# Design review: a nanobody against UPF0310 protein SAMN04488554_3672

The target is UPF0310 protein SAMN04488554_3672, from Actinomycetota; the chain shown may be one domain of it. The binder is a nanobody of 120 residues. Both chains are numbered sequentially.

Target sequence: MTYWVNTVCLDHARVGVREGIVQADHGKPDRLRRLARGDGIVLYSPRTSMRSGTPVQEFTALGHVTDEECYQVQLTATFHPWRRHVNWYRVDPAPVAGLRDRLSFVPEGRSWGMPFRRGLLTIPAADFATIARAMNSSPAMGWAARCRPNELEPRRSSGRRRTVRS

Starting binder sequence: EVQLAESGGGLVEPGGSLRLSCAASGRIFILFEMGWGRQAPGKQRELVATITSDGSTEYVDSVKGRFTISRDNAKNTVYLQMNSLKPEDTAVYYCNALYVDGDLRLRMSWGQGTQVTVSS

Predicted structure:
């Protein structure tokens, strides 16, 4: 199983999630063909739109590839992108700012954004897990408390989530 | 949905060893990672060791070389072998799982905890 980051603006990420798909490389198939069924994929959105949006800088979707082969669609008369099917999970977005020092594929300093410019790249399983932990949407306190004697779950009135301490 | 059953805590002298175990059960669509966290009195919970489904491990610096995380995929069970225990390892140890549930929701669950006390 291989783990991937795909860089897309937030607007395109939302379309991909709604349609259950991923695209890369201006709709070309070559790198999409490297995705195997069951591979993990996370979307990173630097901004809201491709040319003029505002900064987002968040991981915005997480899922796994469900098909064996690329397929092509006709979106317009002149744009016929290749796609893969993805099962996108229910997640919360996570800012990269709190994570980039914990991600081995992200360099330190001003160059931290360089890997994301590649568009579609493999990442270590540990980095994928770090991103996924930050994107979890469970009411973790309630789950822990119900399983064992020490914690509170129904206290939604107390802290929001334990995202800052996991 | 997912139940985490921890065992193996106890009282041990400095320099001693303990082995913690945790079994995950329930409806799991994908299990990404299991691990162990700990919370000492008056401190925040910290992640101690993690293991991904493909066997990649990570440890906090304070336990490297002393603790070993391992898993039994057939039993959905994770183990923490703790050697050369020190008084500062005294904490409640919690099992952790990162998984996708049957509703395709990414979730993170913690167990009830097991007490580890290192004292002479």
């Amino acid at each position: 199983m291989t783990y991937w980051v795909n860089t897309v603006c937030l607007d395109h990420a939302r379309v991909g999630v709604r349609e259950g798909i991923v695209q890369a490389d201006h709709g070309k198939p070559d790198r999409l063909r490297r995705l195997a069924r069951g591979d993990g994929i996370v979307l990173y959105s630097p901004r809201t739109s491709m040319r003029s949006g505002t900064p987002v800088q968040e991981f915005t979707a997480l899922g796994h590839v469900t098909d064996e082969e690329c397929y092509q669609v006709q979106l317009t008369a002149t744009f016929h992108p290749w796609r893969r099917h993805v099962n996108w999970y229910r997640v919360d977005p996570a800012p990269v700012a709190g994570l980039r020092d914990r991600l081995s594929f992200v360099p330190e300093g001003r160059s931290w954004g360089m890997p994301f410019r590649r568009g579609l790249l493999t990442i270590p399983a540990a980095d994928f897990a770090t991103i996924a932990r930050a994107m979890n949407s469970s009411p973790a306190m309630g789950w822990a408390a119900r399983c064992r004697p020490n914690e509170l779950e129904p206290r939604r009135s107390s802290g929001r989530r334990r995202t800052v301490r996991s | 949905e997912v139940q985490l059953a921890e065992s193996g805590g106890g009282l041990v002298e400095p320099g001693g060893s303990l082995r913690l175990s945790c079994a995950a059960s329930g409806r799991i669509f994908i299990l990404f990672e299991m691990g162990w966290g700990r919370q000492a009195p008056g401190k925040q919970r910290e992640l101690v060791a993690t293991i991904t489904s493909d066997g990649s491990t990570e440890y906090v610096d304070s336990v490297k070389g002393r603790f070993t995380i391992s898993r039994d995929n057939a039993k959905n069970t994770v183990y923490l072998q703790m050697n050369s225990l020190k008084p500062e390892d005294t904490a409640v140890y919690y099992c952790n799982a990162l998984y996708v549930d049957g509703d395709l929701r990414l979730r993170m669950s913690w167990g009830q905890g097991t007490q580890v006390t290192v004292s002479s």

Every structure and every outcome below is computed, and none has been measured in an experiment.

## The site and the starting interface

The target surface mixes three characters. Helices supply small, apolar alanines (A125, A126, A129, A132) beside the positive R133. Strands supply Y3, L62, H64 and N87. Loops add M1, Y89, R90, V91 and the polar run N136, S137 and S138.

The starting binder meets this surface mostly through CDR3. Its L106 sits among the target's L62, V91, A132, M135 and N136, while its backbone hydrogen-bonds with the backbones of R90 and S137. Binder L98 lies against A132 and R133, V100 against Y89, and M108 against R133 and N136. In CDR1, F29 and I30 contact H64, F32 contacts Y89 and F128, and E33 forms a salt bridge with R133. In CDR2, T52 rests on A125.

Each design below is compared with the current lead, which at first is this starting binder.

## F32->P/L106->A

For binding to the target, F32->P/L106->A is predicted to be strongly detrimental, so the starting binder remains the current lead. The mutations cut back two apolar contacts: F32 in CDR1, against Y89 and F128, and L106 in CDR3, at the center of its apolar patch. The model finds no reliable placement for the variant, so its new contacts cannot be read. Alanine is probably too small to fill the space leucine occupies, though the proline may contribute too.

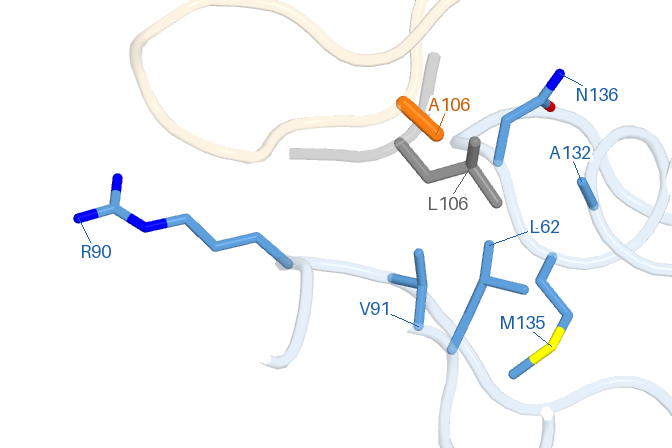
Close-up of L106->A, with the old side chain in gray, the new one in orange and target residues L62, R90, V91, A132, M135 and N136 in blue. Each close-up shows one of several predicted models, with close polar atoms joined by dashes; the text goes by what most predictions agree on, which may be fewer bonds.

## F32->I/L106->D

All told, the F32->I/L106->D variant is predicted to bind the target more weakly, and the current lead stays. I32 now rests on A129 instead of Y89 and F128. D106 gains a salt bridge with R133 and touches M141, but leaves the apolar patch and loses the backbone hydrogen bonds with R90 and S137. The binder also sits differently. A charged side chain is probably a poor substitute for leucine here, even with an arginine in reach.

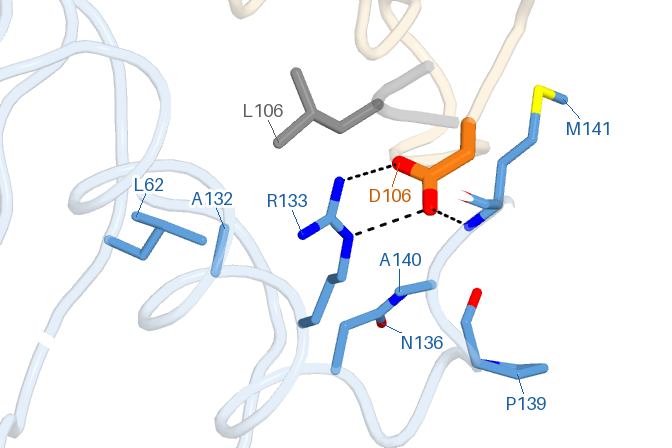
Close-up of L106->D with target residues L62, A132, R133, N136, P139, A140 and M141.

## F29->T/E33->S

The likely effect of F29->T/E33->S is that binding gets stronger, and this design becomes the current lead. Both mutations are in CDR1. T29 gives up the contact F29 made with H64 and finds no lasting one of its own. S33 replaces the salt bridge to R133 with a hydrogen bond to the same residue. The binder shifts: I30 reaches M1, F32 reaches Y3 and L98 reaches A129, while N96 loses its hydrogen bond to R133. The direct swaps look like losses, so any gain may come from the new placement; the two mutations cannot be separated.

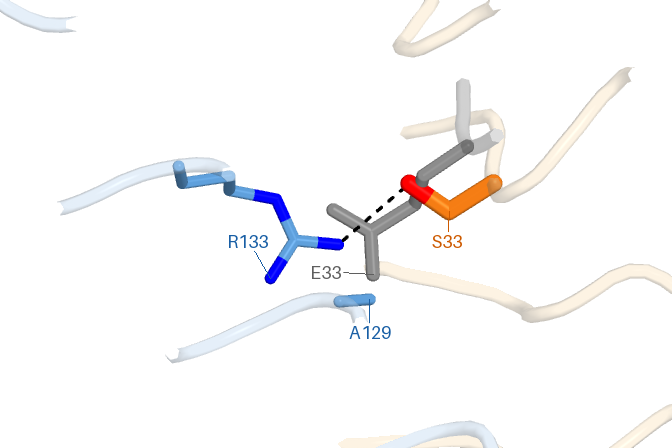
Close-up of E33->S with target residues A129 and R133.

## F32->I/S33->A

After F32->I/S33->A, the binder likely binds about as before, and the current lead is kept. I32 trades Y3 for A129 and keeps F128. A33 loses the hydrogen bond to R133 and makes only slight contact with A129 and R133. Elsewhere L104 gains Y89 and a backbone pairing with R90, while I30 loses M1 and T52 loses A126. Alanine cannot replace serine's side-chain hydrogen bond, which may offset gains made elsewhere.

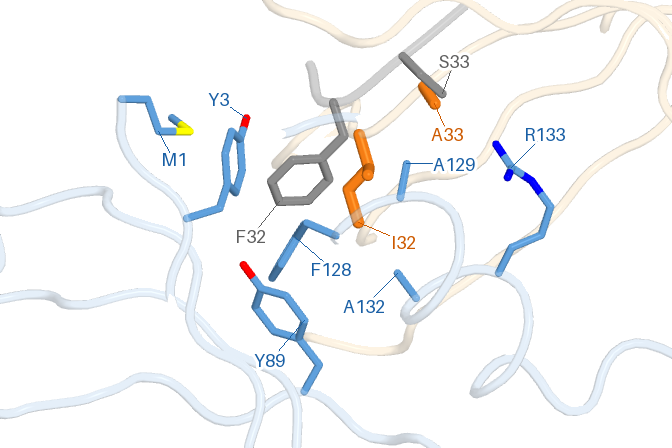
Close-up of F32->I/S33->A with target residues M1, Y3, Y89, F128, A129, A132 and R133.

## E58->K

The E58->K variant's affinity probably sinks below the current lead, which stays in place. In CDR2, E58 lies against A126. K58 leaves that alanine and comes only loosely near R102 and T130, and the shifted binder also loses the backbone hydrogen bond from L104 to N87. The lysine seems to give up one contact without securing another.

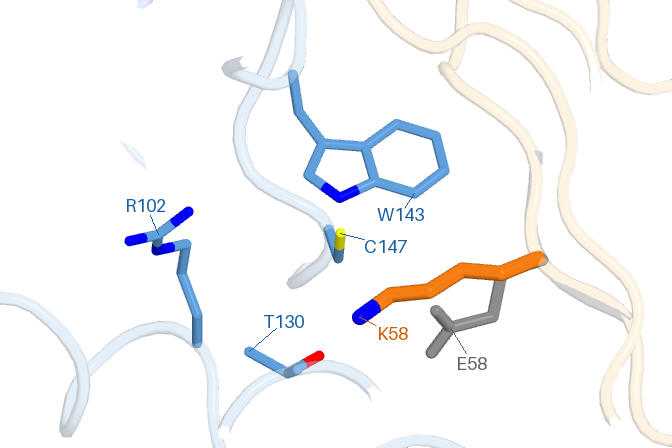
Close-up of E58->K, the old binder laid onto the new pose, with target residues R102, T130, W143 and C147.

## I30->R/S33->Q/T52->W/M108->L

Upon I30->R/S33->Q/T52->W/M108->L, the complex with the target is predicted to form far less readily; the current lead stands. R30 keeps M1 and H64 and adds a hydrogen bond to the backbone of G38. Q33 keeps the hydrogen bond to R133, and W52 still lies on A125 and A126. L108 leaves R133 for M141. The binder takes up a different position, and these largely preserved contacts do not explain so large a drop.

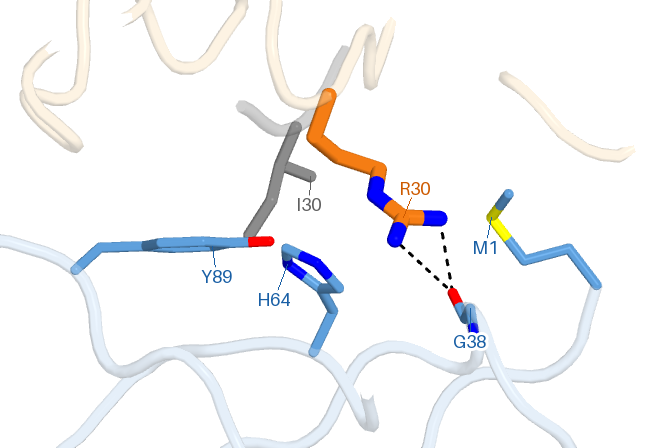
Close-up of I30->R, the old binder laid onto the new pose, with target residues M1, G38, H64 and Y89.

## F32->L/R107->D

For binding to the target, F32->L/R107->D is predicted to be detrimental, and the current lead is unchanged. L32 loses Y3 and sits only loosely near F128 and A132. In CDR3, residue 107 has slight contact with N136 both before and after. The shift brings L104 to Y89 and the backbone of R90, but costs I30 its contact with M1 and T52 its contact with A126. The weak hold of L32 may matter, though the charge reversal at 107 is not separated from it.

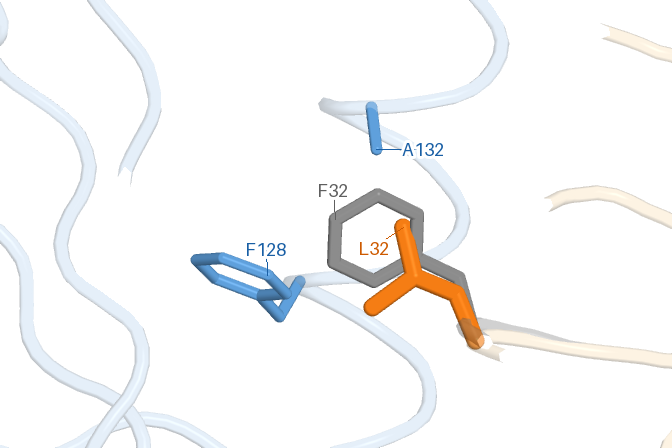
Close-up of F32->L, the old binder laid onto the new pose, with target residues F128 and A132.

## L98->Y/L104->S

All told, the L98->Y/L104->S variant is predicted to bind the target far more weakly, so the current lead remains. Both positions are in CDR3. L98 lies against A129 and R133; L104 touches N87 and hydrogen-bonds to it through its backbone. With tyrosine and serine there, no dependable placement emerges. Tyrosine may be too large for the space beside the helix, but the serine could equally be at fault.

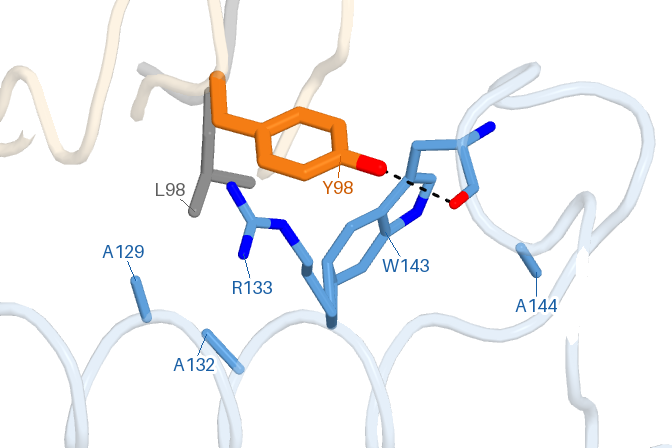
Close-up of L98->Y with target residues A129, A132, R133, W143 and A144.

## S33->H/S53->D

The likely effect of S33->H/S53->D is that binding gets much weaker, and the current lead is retained. H33 keeps the hydrogen bond to R133 and also lies against it. In CDR2, D53 turns a slight contact with Y3 into a hydrogen bond. Meanwhile T52 loses A126 and L104 loses its backbone hydrogen bond to N87. The direct contacts improve on paper, so they do not account for the result; histidine's extra bulk may be what displaces the binder.

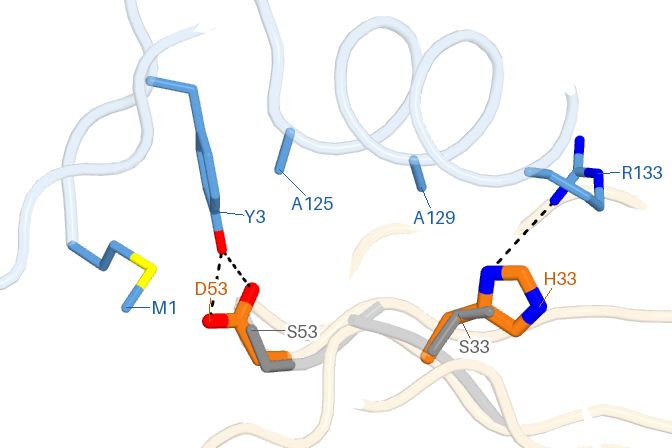
Close-up of S33->H/S53->D, the old binder laid onto the new pose, with target residues M1, Y3, A125, A129 and R133.

## I30->Y/F32->I/L98->N/L106->Y

After I30->Y/F32->I/L98->N/L106->Y, the binder likely binds far more loosely, and the current lead holds. The replaced side chains are all apolar: I30 on M1 and H64, F32 on Y3 and F128, L98 on A129 and R133, and L106 on Y89 and N136. The model offers no trustworthy placement for the variant. Polar asparagine is probably a poor match for the alanine-lined helix, but four mutations together leave the cause open.

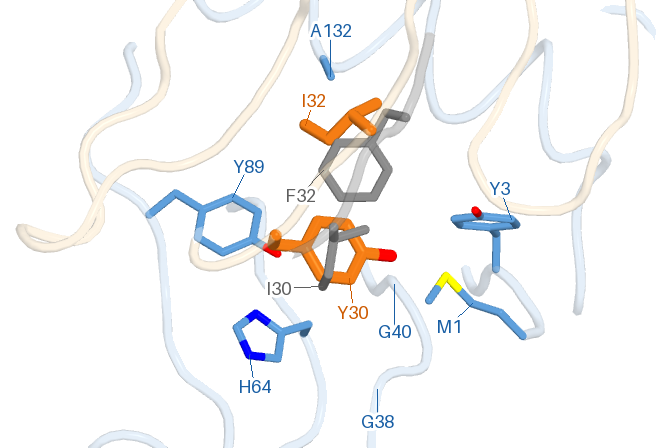
Close-up of I30->Y/F32->I with target residues M1, Y3, G38, G40, H64, Y89 and A132.

## I30->D/F32->M/T50->E/M108->L

The I30->D/F32->M/T50->E/M108->L variant's affinity probably sinks far below the current lead, which is kept. D30 exchanges M1 and H64 for a hydrogen bond to Y89. M32 lies on F128 and A132, and in CDR2 E50 gains a salt bridge with R133. L108 has only slight contact with R133, N136 and M141. The binder is placed differently, and the new polar bonds probably do not repay the apolar contact lost at position 30.

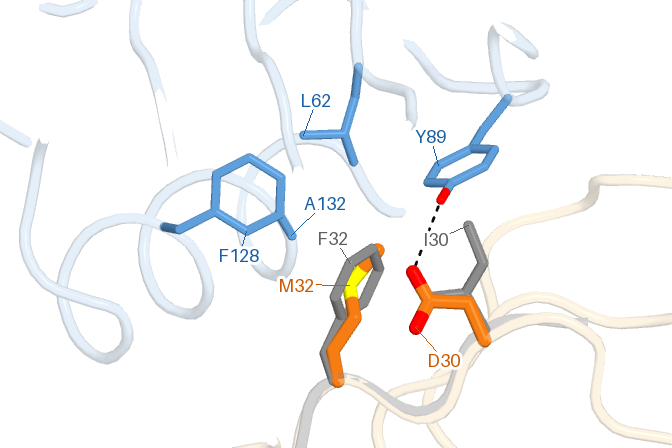
Close-up of I30->D/F32->M, the old binder laid onto the new pose, with target residues L62, Y89, F128 and A132.

## S53->I/L98->P/V100->P/L104->I

Upon S53->I/L98->P/V100->P/L104->I, the complex with the target is predicted to form far less readily, and the current lead stays. S53 makes slight contact with Y3, L98 lies on A129 and R133, V100 on Y89, and L104 on N87. None of the replacements can be placed with confidence. Two prolines probably restrict the CDR3 backbone, though the other mutations may share the blame.

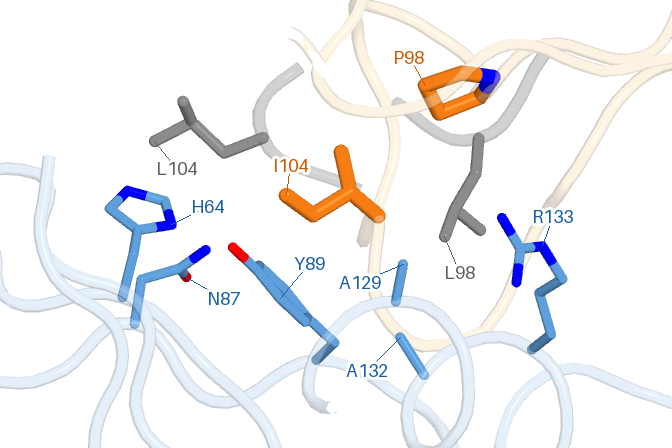
Close-up of L98->P/L104->I, the variant laid onto the earlier design's pose, with target residues H64, N87, Y89, A129, A132 and R133.

## S53->R/L98->M/L104->I/L106->P

For binding to the target, S53->R/L98->M/L104->I/L106->P is predicted to be strongly detrimental, leaving the current lead as it is. S53 sits near Y3, L98 on A129 and R133, L104 at N87, and L106 on Y89 and N136. Again the variant has no reliable placement. Proline at 106 removes a backbone NH as well as leucine's side chain, a likely but unisolated cause.

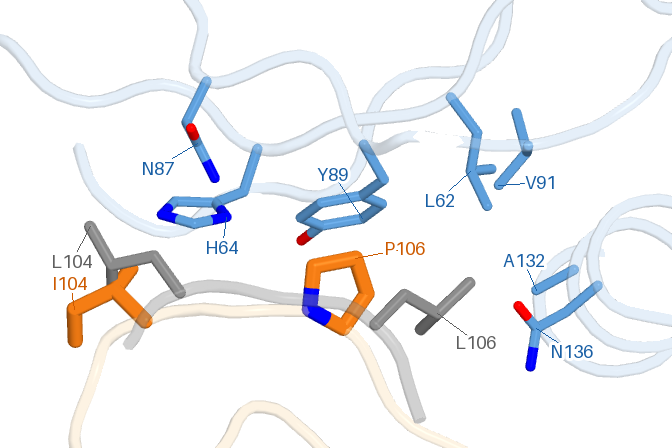
Close-up of L104->I/L106->P, the variant laid onto the earlier design's pose, with target residues L62, H64, N87, Y89, V91, A132 and N136.

## F32->I

All told, the F32->I variant is predicted to bind the target more strongly, and it becomes the current lead. I32 leaves Y3 and F128 for A129 and A132. L98 moves from A129 to A132, and L104 gains Y89 and a backbone pairing with R90, while I30 loses M1 and T52 loses A126. Isoleucine probably suits the small alanines better than the broad phenyl ring. F32->I/S33->A only matched the same earlier lead, which suggests that losing S33 carries a cost.

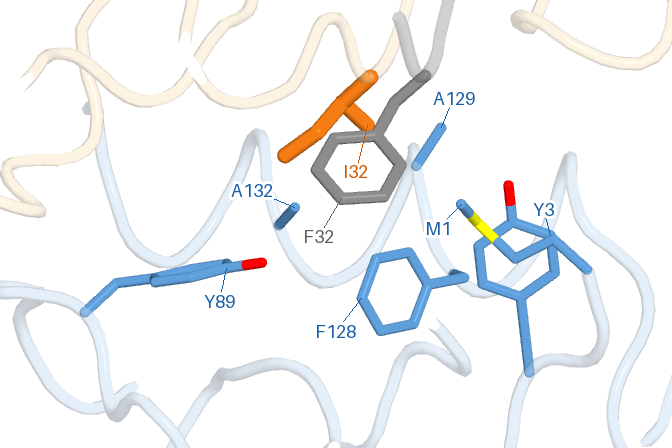
Close-up of F32->I with target residues M1, Y3, Y89, F128, A129 and A132.

## D54->I/E58->K/L104->K/M108->L

The likely effect of D54->I/E58->K/L104->K/M108->L is that binding gets stronger, and this design becomes the current lead. I54 in CDR2 now lies on Y3 and A125. K58 hydrogen-bonds to the backbone of R102, a firmer contact than E58->K made alone. K104 gains a hydrogen bond to N87 and keeps its backbone pairing with R90. L108 moves from R133 to N136, with a backbone hydrogen bond to S138. The added apolar and polar contacts plausibly help together, but no single mutation can claim the gain.

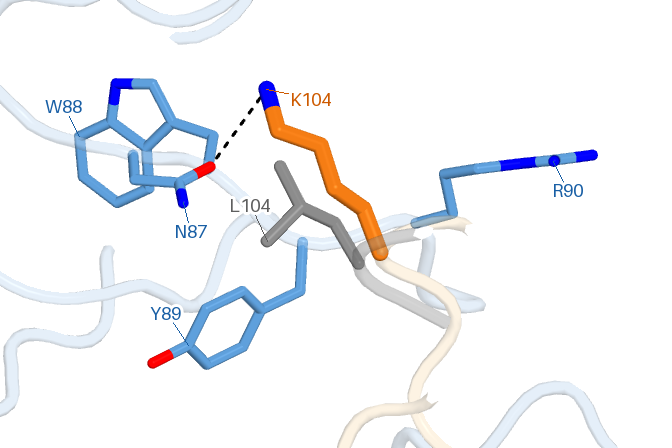
Close-up of L104->K with target residues N87, W88, Y89 and R90.

## S56->R

After S56->R, the binder likely binds far more loosely, and the current lead stays. S56, in CDR2, has slight contact with A125 and A126. R56 lies on A125, but the binder shifts, and L47 loses R133 while I54 loses Y3. A long, charged side chain probably fits poorly against small alanines that offer its charge no partner.

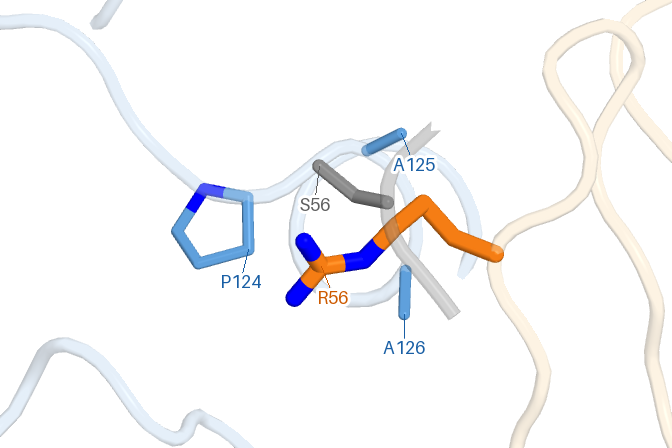
Close-up of S56->R with target residues P124, A125 and A126.

## L106->S

The L106->S variant's affinity probably sinks far below the current lead, which is retained. L106 lies among V91, A132, M135 and N136, with backbone hydrogen bonds to R90 and S137. With serine there, the model no longer gives a dependable placement. Serine is smaller and polar, so it probably cannot replace leucine's apolar contact, and here no other mutation shares the blame.

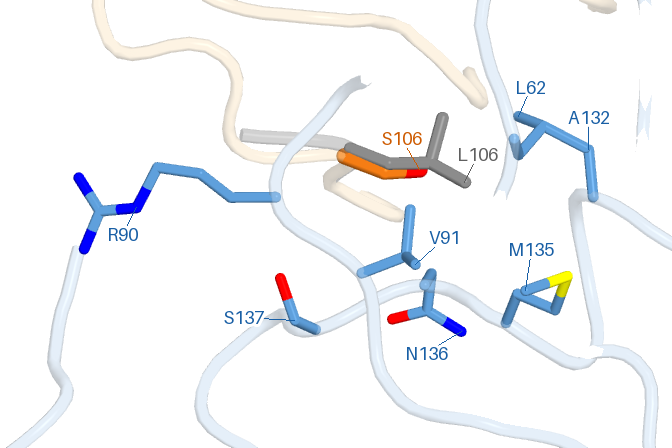
Close-up of L106->S, the variant laid onto the earlier design's pose, with target residues L62, R90, V91, A132, M135, N136 and S137.

## The resulting design

The best design overall carries F29->T, F32->I, E33->S, D54->I, E58->K, L104->K and M108->L. It is predicted to bind far more strongly than the starting binder, with a confidently modelled interface.

Final binder sequence: EVQLAESGGGLVEPGGSLRLSCAASGRITILISMGWGRQAPGKQRELVATITSIGSTKYVDSVKGRFTISRDNAKNTVYLQMNSLKPEDTAVYYCNALYVDGDKRLRLSWGQGTQVTVSS

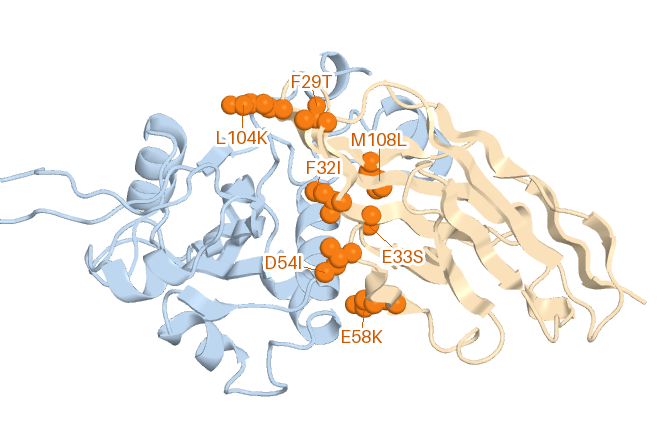
The whole final complex, with the target in pale blue, the binder in pale orange and the side chains that differ from the start as orange spheres.

## What this target wants from a binder

The predictions favor leucine at 106 above all. It fills the apolar patch around V91, A132 and M135, and serine alone there is heavily penalized. Alanine, aspartate, proline and tyrosine also appear only in weaker designs, though always beside other mutations.

Position 32 favors isoleucine against A129 and A132; leucine, methionine and proline occur only in losing combinations. Position 33 favors a small polar side chain that can hydrogen-bond to R133. Alanine seems to cost something, and glutamine and histidine fare badly in company. Keeping apolar side chains at 30 and 98 is the safer course, since every replacement there belongs to a weaker set.

Around the edge, I54, K58, K104 and L108 are favored as a group. K58 alone, in an earlier lead, is predicted to hurt, and L108 also appears in two losing sets, so neither is a dependable single change.

What to avoid is arginine at 56, polar or shortened side chains at 106 and, more tentatively, proline in CDR3. A new salt bridge or hydrogen bond is no guarantee either: several weaker designs gain one while the binder shifts or loses apolar contact.